# Editing a nanobody against archaeal ribosomal protein eS17

A lone tyrosine stands among the charged side chains and isoleucines of a mostly helical site on the target, the archaeal small ribosomal subunit protein eS17. All structures and outcomes here were computed, and none was measured experimentally.

Target sequence: MGRIKTTLIKRSSRQLIEKSPESFGKTFEENKKALGSTLPSKRMRNQIAGYIARINKNTKKIIDDGESNTDD

Starting nanobody: EVQLVESGGGLVQPGRSLTLSCAASGFTGSILVMGWYRQAPGKQRELVAAIYGKNIRYADSVKGRFTISRDNAKNSIYLQMNSLRPEDTALYYCARVDLGPGDRYRMYWGQGTQVTVSS

Backbone model:
């Protein structure tokens, strides 16, 4: 089934990235371990771990280009 | 105001080492990347090294000679440059990528610090 991108998941993920950016990587497994038991539920932890992994993969593409997806 | 401040550049002879530092301040967004790019005279800006999450990326020309690292406590990154060569001469820029509203990525640049390797 598809994954859900709720406002809560995105907001929580951004706070976690801001707080501990070196704790997370491109894989779900790394991010799940980094989150540990800091969240109220395992479902929420898994959704956040997946979302952070996707963001970091997209970020690699920006690094390769040497610029963001900006326009005039 | 967001700010990236590079330091540690200078004039050195080939074979020597330098350590560059970049301190971030004033940022309120979710950090995704910090890294180093360089621009040599007459050339396009190019990637040197970047940290994003637990991943590290190096340009082929510096792999094995340069090491990027991060200090969580100081919100800073460093670039250890060993075995410097004349072709490493460039203006070195600290760069940062943030995640903004609506999952939009924003890239920020420092002023640059000059590294000159001359025999």
């Amino acid at each position: 089934m598809g994954r859900i991108k709720t406002t809560l998941i995105k907001r929580s993920s951004r706070q976690l990235i801001e707080k501990s950016p070196e704790s997370f990587g491109k894989t779900f497994e790394e991010n799940k371990k980094a989150l540990g038991s800091t969240l109220p539920s395992k479902r929420m932890r898994n959704q956040i771990a997946g979302y952070i992994a996707r963001i970091n993969k997209n970020t690699k593409k920006i690094i390769d280009d040497g610029e963001s997806n900006t326009d005039d | 105001e967001v700010q990236l401040v590079e330091s540690g550049g200078g004039l050195v002879q080939p074979g020597r080492s330098l350590t560059l530092s970049c301190a971030a301040s004033g940022f309120t967004g979710s950090i995704l990347v910090m890294g180093w790019y360089r621009q040599a005279p007459g050339k396009q800006r190019e990637l040197v090294a970047a940290i994003y999450g637990k991943n590290i990326r190096y340009a082929d020309s510096v792999k094995g000679r340069f090491t990027i690292s991060r200090d969580n406590a100081k919100n800073s990154i460093y670039l250890q440059m060993n075995s410097l060569r004349p072709e490493d001469t460039a203006l070195y820029y600290c760069a940062r990528v943030d995640l903004g509203p609506g999952d939009r990525y924003r890239m920020y640049w420092g002023q640059g610090t000059q590294v000159t390797v001359s025999s």

Each step edited the parent, meaning the best design so far. Target residues are labelled as such; all others belong to the binder, whose binding loops are CDR1, CDR2 and CDR3. Numbering is sequential along each chain.

## Step 1: proline 101 to glutamate, tyrosine 105 to isoleucine

These two CDR3 edits lowered predicted affinity. Pro101 had grazed target Arg14, while Tyr105 had hydrogen-bonded to target Asn58 and packed against target Ile62. The variant could not be placed reliably, and neither edit could be blamed alone.

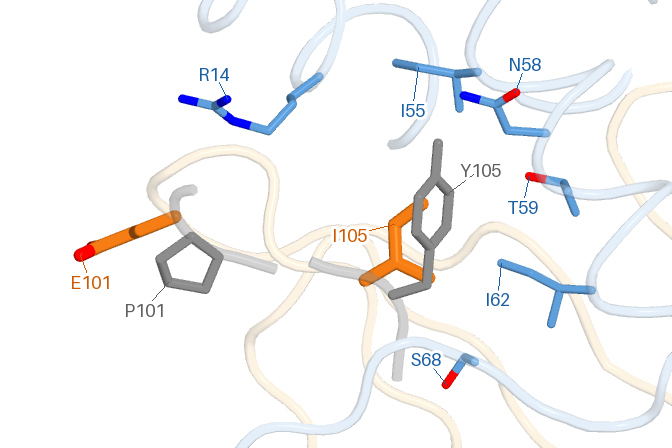
Proline 101 to glutamate and tyrosine 105 to isoleucine, with old side chains gray, new ones orange, and target residues, including Arg14, Asn58 and Ile62, blue. Each close-up shows one of several predicted models, with close polar atoms joined by dashes; the text goes by what most predictions agree on, which may be fewer bonds.

## Step 2: serine 30 to isoleucine

The serine 30 to isoleucine variant outperformed the parent in modelled binding and replaced it. In CDR1, Ser30 had hydrogen-bonded to the backbone of target Arg14. Ile30 gave up that bond but lay against target Arg14 and Glu18, whose side-chain carbons may suit a nonpolar neighbour.

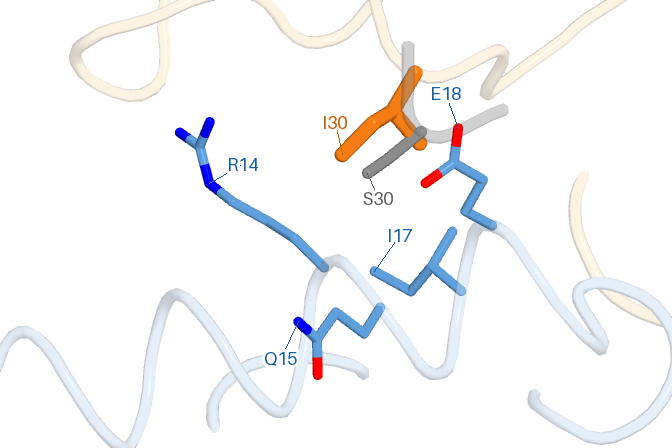
Serine 30 to isoleucine, with target Arg14, Ile17 and Glu18.

## Step 3: aspartate 103 to glutamine

Editing aspartate 103 to glutamine was predicted to make a looser binder. This CDR3 residue kept its hydrogen bond and packing with target Tyr51 but lost salt bridges to target Lys10 and Arg14. The neutral amide apparently offered nothing in exchange.

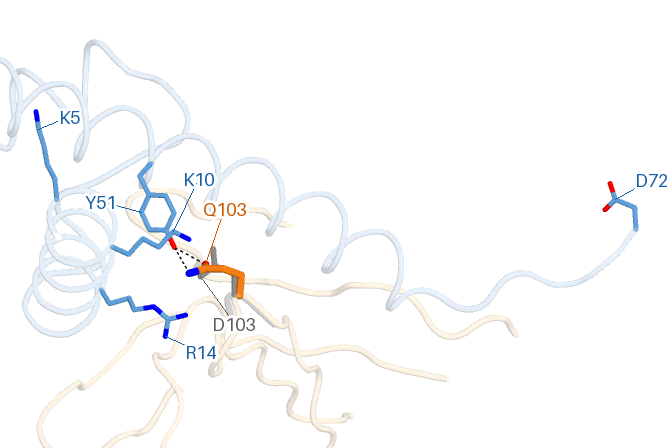
Aspartate 103 to glutamine, with target Lys10, Arg14 and Tyr51.

## Step 4: leucine 99 to threonine

Leucine 99 to threonine rendered the nanobody less potent in computed binding. Leu99, in CDR3, had rested on target Arg14 and Ile55. No dependable pose emerged, but threonine was probably too short and polar to fill that space.

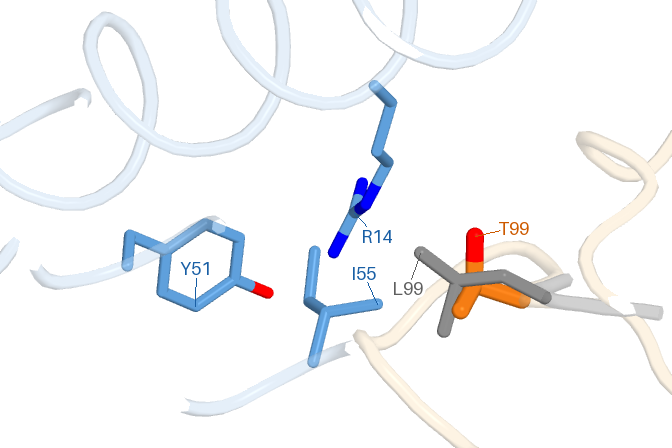
Leucine 99 to threonine, with target Arg14, Tyr51 and Ile55.

## Step 5: lysine 54 to tyrosine

With lysine 54 edited to tyrosine in CDR2, predicted affinity held steady, and the parent stayed. A salt bridge to target Glu30 became a hydrogen bond, while the backbone bond to target Phe24 persisted. That main-chain contact may explain the tolerance.

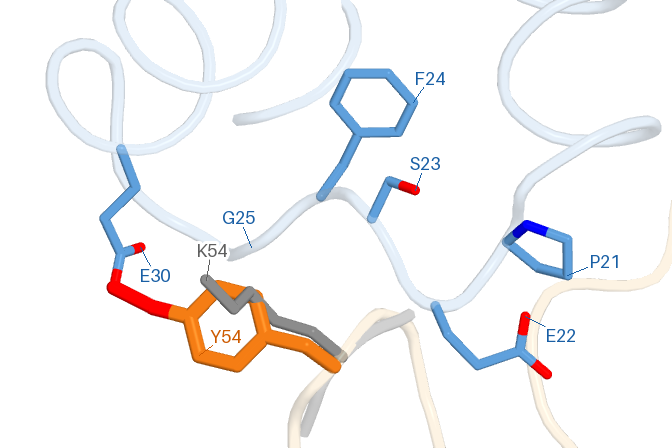
Lysine 54 to tyrosine, with target Phe24, Gly25 and Glu30.

## Step 6: asparagine 55 to glutamine

The asparagine 55 to glutamine variant paralleled the parent in modelled binding and was set aside. Asn55, in CDR2, had skimmed target Gly25 and Lys26. The longer amide packed against that lysine without evident benefit.

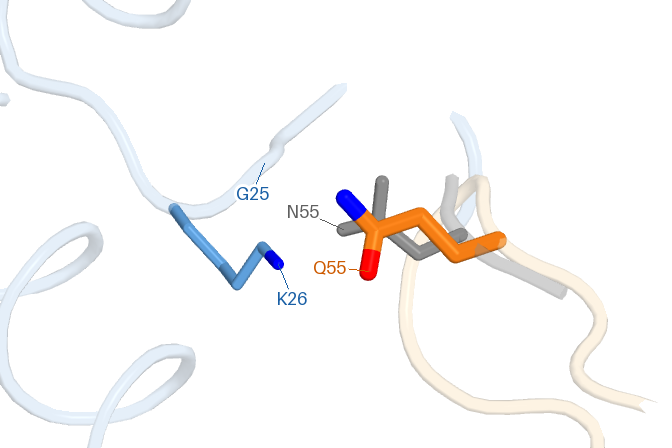
Asparagine 55 to glutamine, with target Gly25 and Lys26.

## Step 7: isoleucine 30 to arginine

Isoleucine 30 to arginine was predicted to make a far looser binder. Ile30 had leaned on target Arg14 and Glu18, and the variant had no trustworthy pose. A long cation beside target Arg14 may have brought crowding and repulsion.

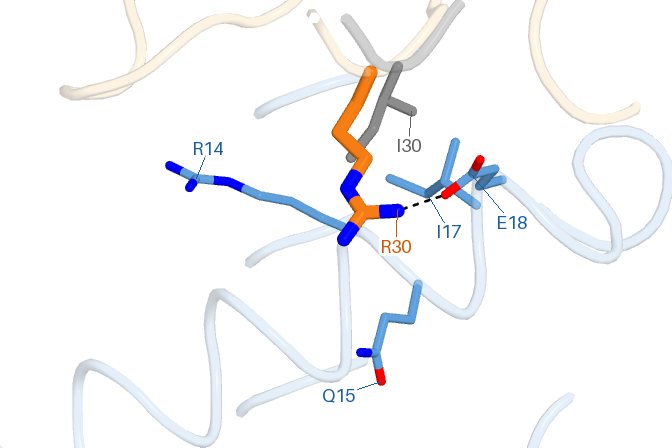
Isoleucine 30 to arginine, with target Arg14 and Glu18.

## Step 8: aspartate 103 to glutamate

Aspartate 103 to glutamate left computed binding neither stronger nor weaker, and was not kept. Glu103 still engaged target Lys10 and Tyr51 but formed a salt bridge with target Arg54 instead of target Arg14, seemingly an even trade.

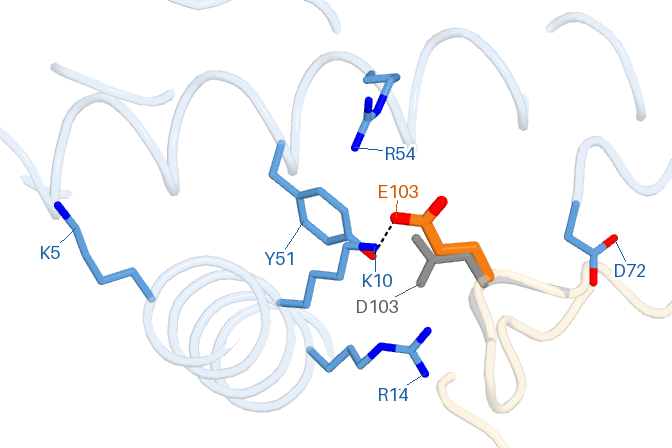
Aspartate 103 to glutamate, with target Lys10, Arg14, Tyr51 and Arg54.

## Step 9: leucine 32 to glutamate

When leucine 32 was edited to glutamate, predicted affinity fell sharply. Leu32, in CDR1, had sat against target Ile55. The variant could not be positioned with confidence; burying a carboxylate on that nonpolar surface would plausibly be costly.

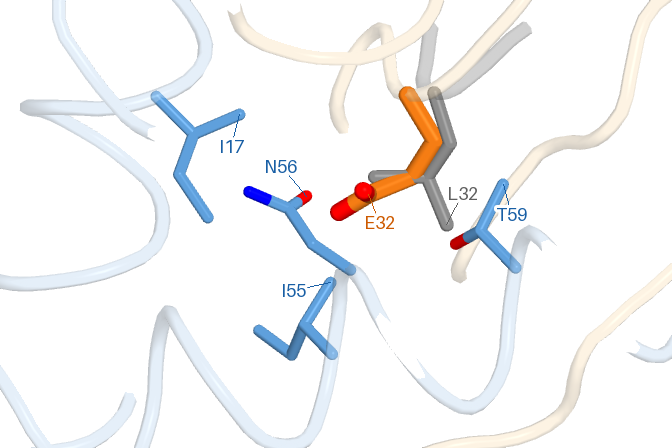
Leucine 32 to glutamate, with target Ile17, Ile55 and Thr59.

## Step 10: isoleucine 31 to tyrosine, glycine 100 to leucine

This double variant surpassed the parent in modelled binding, and both edits were carried forward. Ile31 had only brushed target Ile17, whereas Tyr31 packed against target Pro21, a good partner for an aromatic ring. Leu100 lost the backbone hydrogen bond from Gly100 to target Arg14. The ring contact may have helped, but neither edit was tried alone.

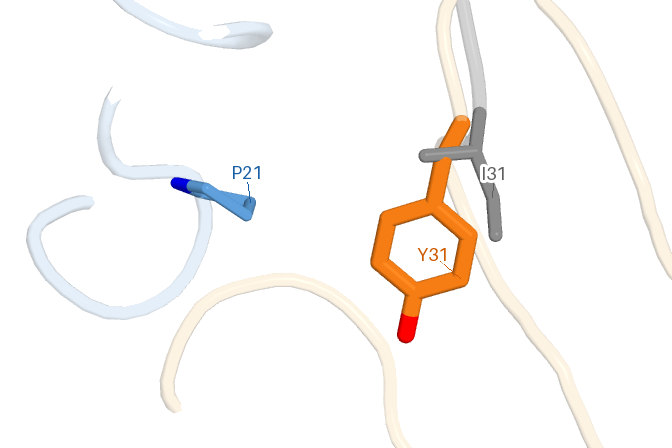
Isoleucine 31 to tyrosine, with target Pro21.

## Step 11: glycine 53 to proline, aspartate 103 to arginine

Together these edits were predicted to make the binder neither tighter nor looser, so the parent stayed. Pro53 rested on target Pro21, which Gly53 had hardly reached. Arg103 lost both salt bridges and approached the like charge of target Arg54, yet packed against target Tyr51, Ile55 and Asp72. New packing at either position may have offset the losses.

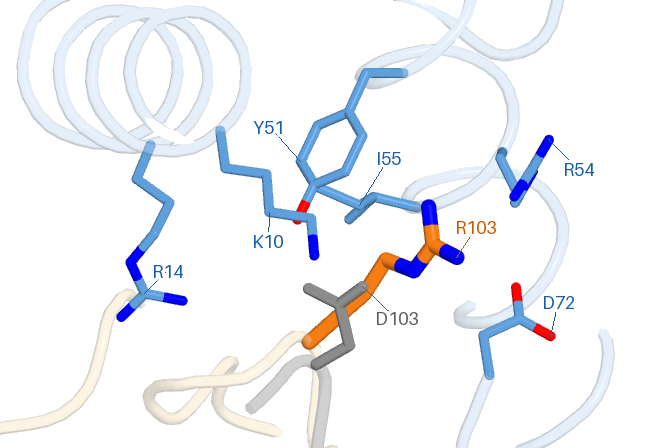
Aspartate 103 to arginine, with target Tyr51, Arg54, Ile55 and Asp72.

## Step 12: arginine 57 to histidine

Arginine 57 to histidine rendered the nanobody far less potent in computed binding. Arg57, in CDR2, had formed a salt bridge with target Asp64 despite nearby target Lys60. The shorter, mostly neutral histidine lost that bridge, probably the main cost, although Asp103 also lost its bridge to target Arg14.

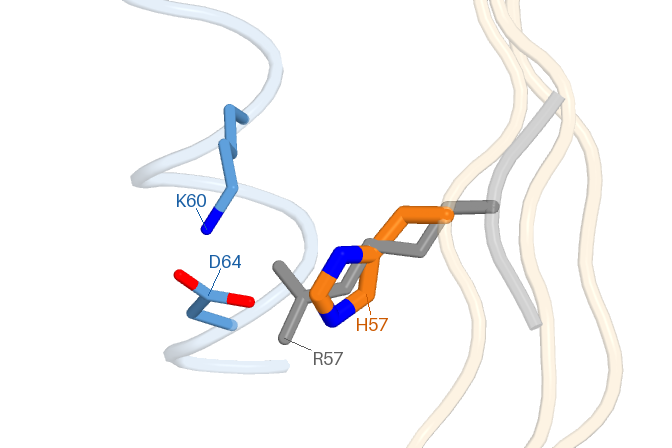
Arginine 57 to histidine, with target Lys60 and Asp64.

## Step 13: isoleucine 30 to valine, tyrosine 105 to asparagine

With this pair of edits, predicted affinity fell. Val30 touched target Ile17 and Glu18 but no longer target Arg14. Asn105 left target Asn58 and hydrogen-bonded to target Asn69 and Thr70. Those bonds apparently did not repay the lost contacts, though the two effects could not be separated.

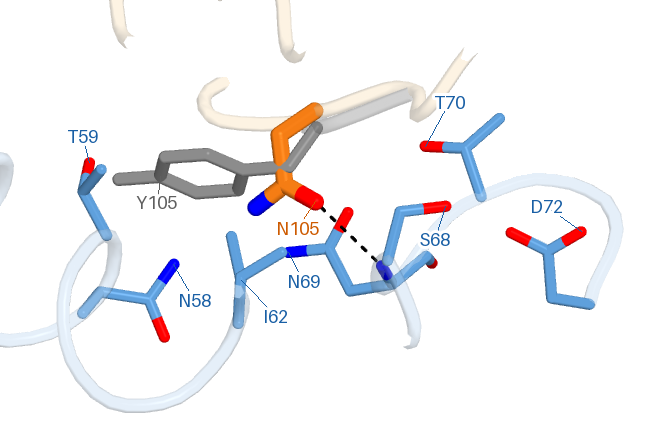
Tyrosine 105 to asparagine, with target Asn58, Ile62, Asn69 and Thr70.

## Step 14: isoleucine 30 to serine

The isoleucine 30 to serine variant underperformed the parent in modelled binding. Packing against target Arg14 and Glu18 dwindled to a light touch, and Asp103 lost its bridge to that arginine. As in step 2, the larger nonpolar side chain seemed the better fit.

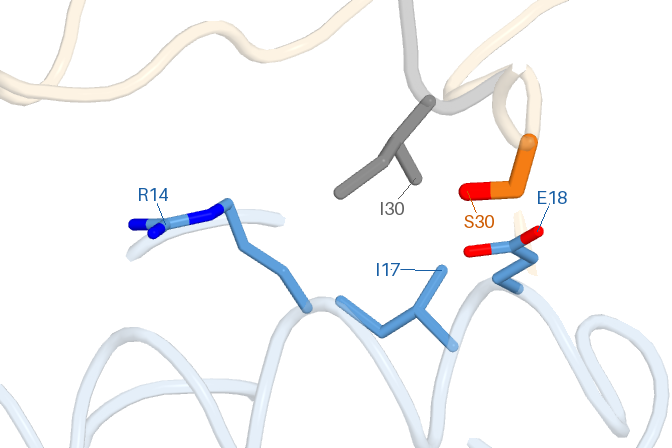
Isoleucine 30 to serine, with target Arg14, Ile17 and Glu18.

## Step 15: valine 33 to alanine

Valine 33 to alanine was predicted to make a far tighter binder, which became the parent. In CDR1, Val33 had contacted target Thr59 and Ile63. Ala33 kept only the latter, and Tyr52 lost both. Relief of crowding was possible, but the contacts did not explain the gain.

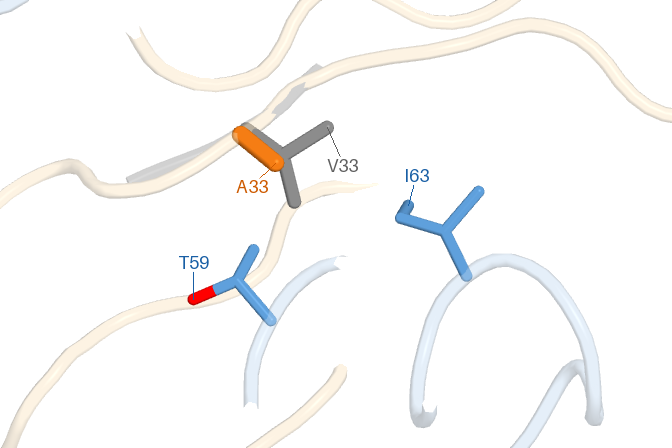
Valine 33 to alanine, with target Thr59 and Ile63.

## Step 16: glycine 53 to lysine, arginine 57 to tyrosine

These CDR2 edits rendered computed binding far weaker. Lys53 packed against target Asn56, which glycine had only grazed, while Tyr57 made no lasting contact. Losing the bridge to target Asp64 echoed step 12, though Lys53 may have contributed.

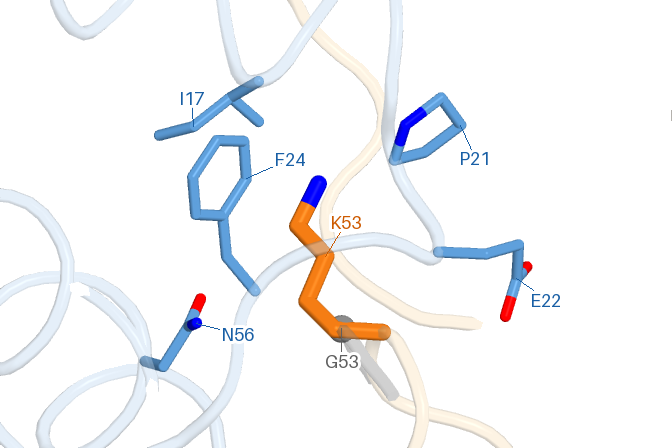
Glycine 53 to lysine, with target Pro21, Phe24 and Asn56.

## Step 17: tyrosine 31 to leucine, alanine 33 to phenylalanine

After these CDR1 edits, predicted affinity dropped. Leu31 gave up target Pro21 and scarcely reached target Ile17. Phe33 still met target Ile63, but Ala50 no longer did. Either the missing ring at 31 or the added bulk at 33 could have been responsible.

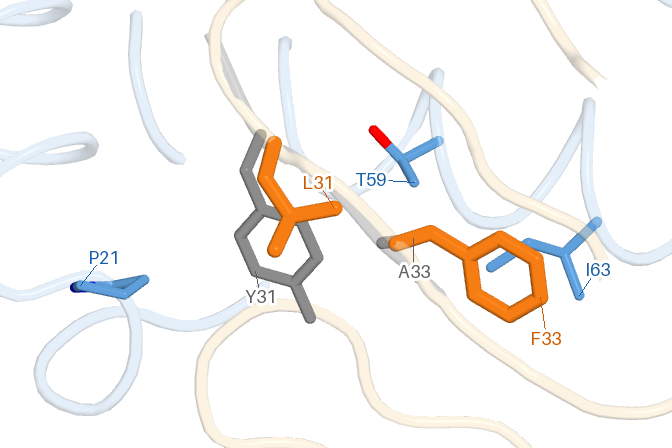
Tyrosine 31 to leucine and alanine 33 to phenylalanine, with target Pro21, Thr59 and Ile63.

## Step 18: arginine 57 to lysine, tyrosine 105 to phenylalanine

This double variant matched the parent in modelled binding and was not adopted. Lys57 preserved the bridge to target Asp64. Phe105 lost the hydrogen bonds of Tyr105 but still covered target Ile55, Asn58 and Ile62, suggesting that the charge and the ring were what mattered.

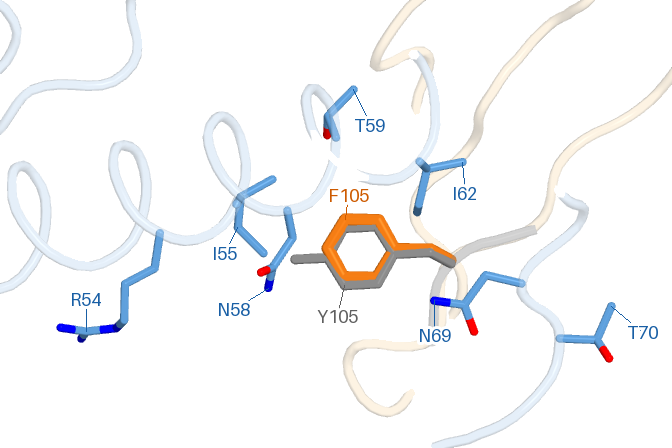
Tyrosine 105 to phenylalanine, with target Ile55, Asn58 and Ile62.

## Step 19: aspartate 103 to glutamate

On this parent, aspartate 103 to glutamate was predicted to bind neither more tightly nor more loosely, so Asp103 stayed. The longer acid again exchanged target Arg14 for target Arg54 while holding target Lys10 and Tyr51.

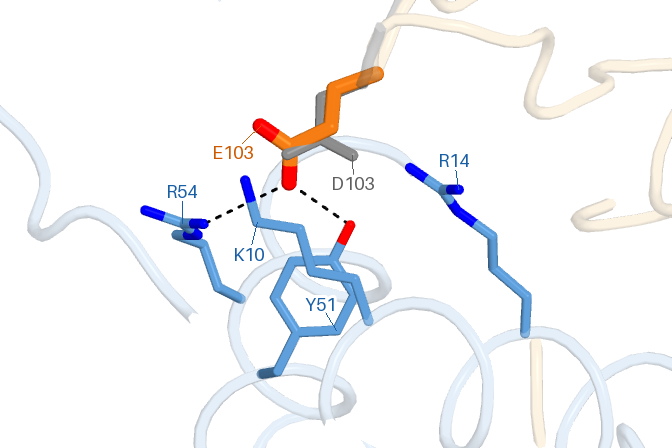
Aspartate 103 to glutamate, with target Lys10, Arg14, Tyr51 and Arg54.

## What this target wants from a binder

The best design came from step 15 and was predicted to bind far better than the start. It carried serine 30 to isoleucine, isoleucine 31 to tyrosine, valine 33 to alanine and glycine 100 to leucine.

Final nanobody: EVQLVESGGGLVQPGRSLTLSCAASGFTGIYLAMGWYRQAPGKQRELVAAIYGKNIRYADSVKGRFTISRDNAKNSIYLQMNSLRPEDTALYYCARVDLLPGDRYRMYWGQGTQVTVSS

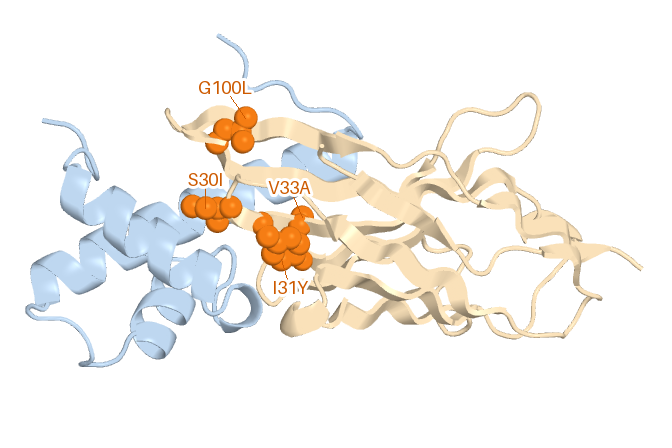
The final complex, with the target pale blue, the binder pale orange and side chains that differ from the start as orange spheres.

The predictions favored nonpolar side chains against the target helices: Ile30 on target Arg14, Ile17 and Glu18, Leu32 on target Ile55, and Leu99 on target Arg14. They preferred a small alanine at 33, facing target Ile63, and a positive charge at 57, paired with target Asp64. Aromatic rings at 31 and 105 also appeared useful, though only paired edits supported this.

At 103, either acid suited the basic patch around target Tyr51, and arginine broke even alongside Pro53. Positions 54 and 55 each tolerated the replacement tried. The predictions argued against glutamine at 103, serine at 30 and threonine at 99, and most strongly against arginine at 30, glutamate at 32 and losing the positive charge at 57.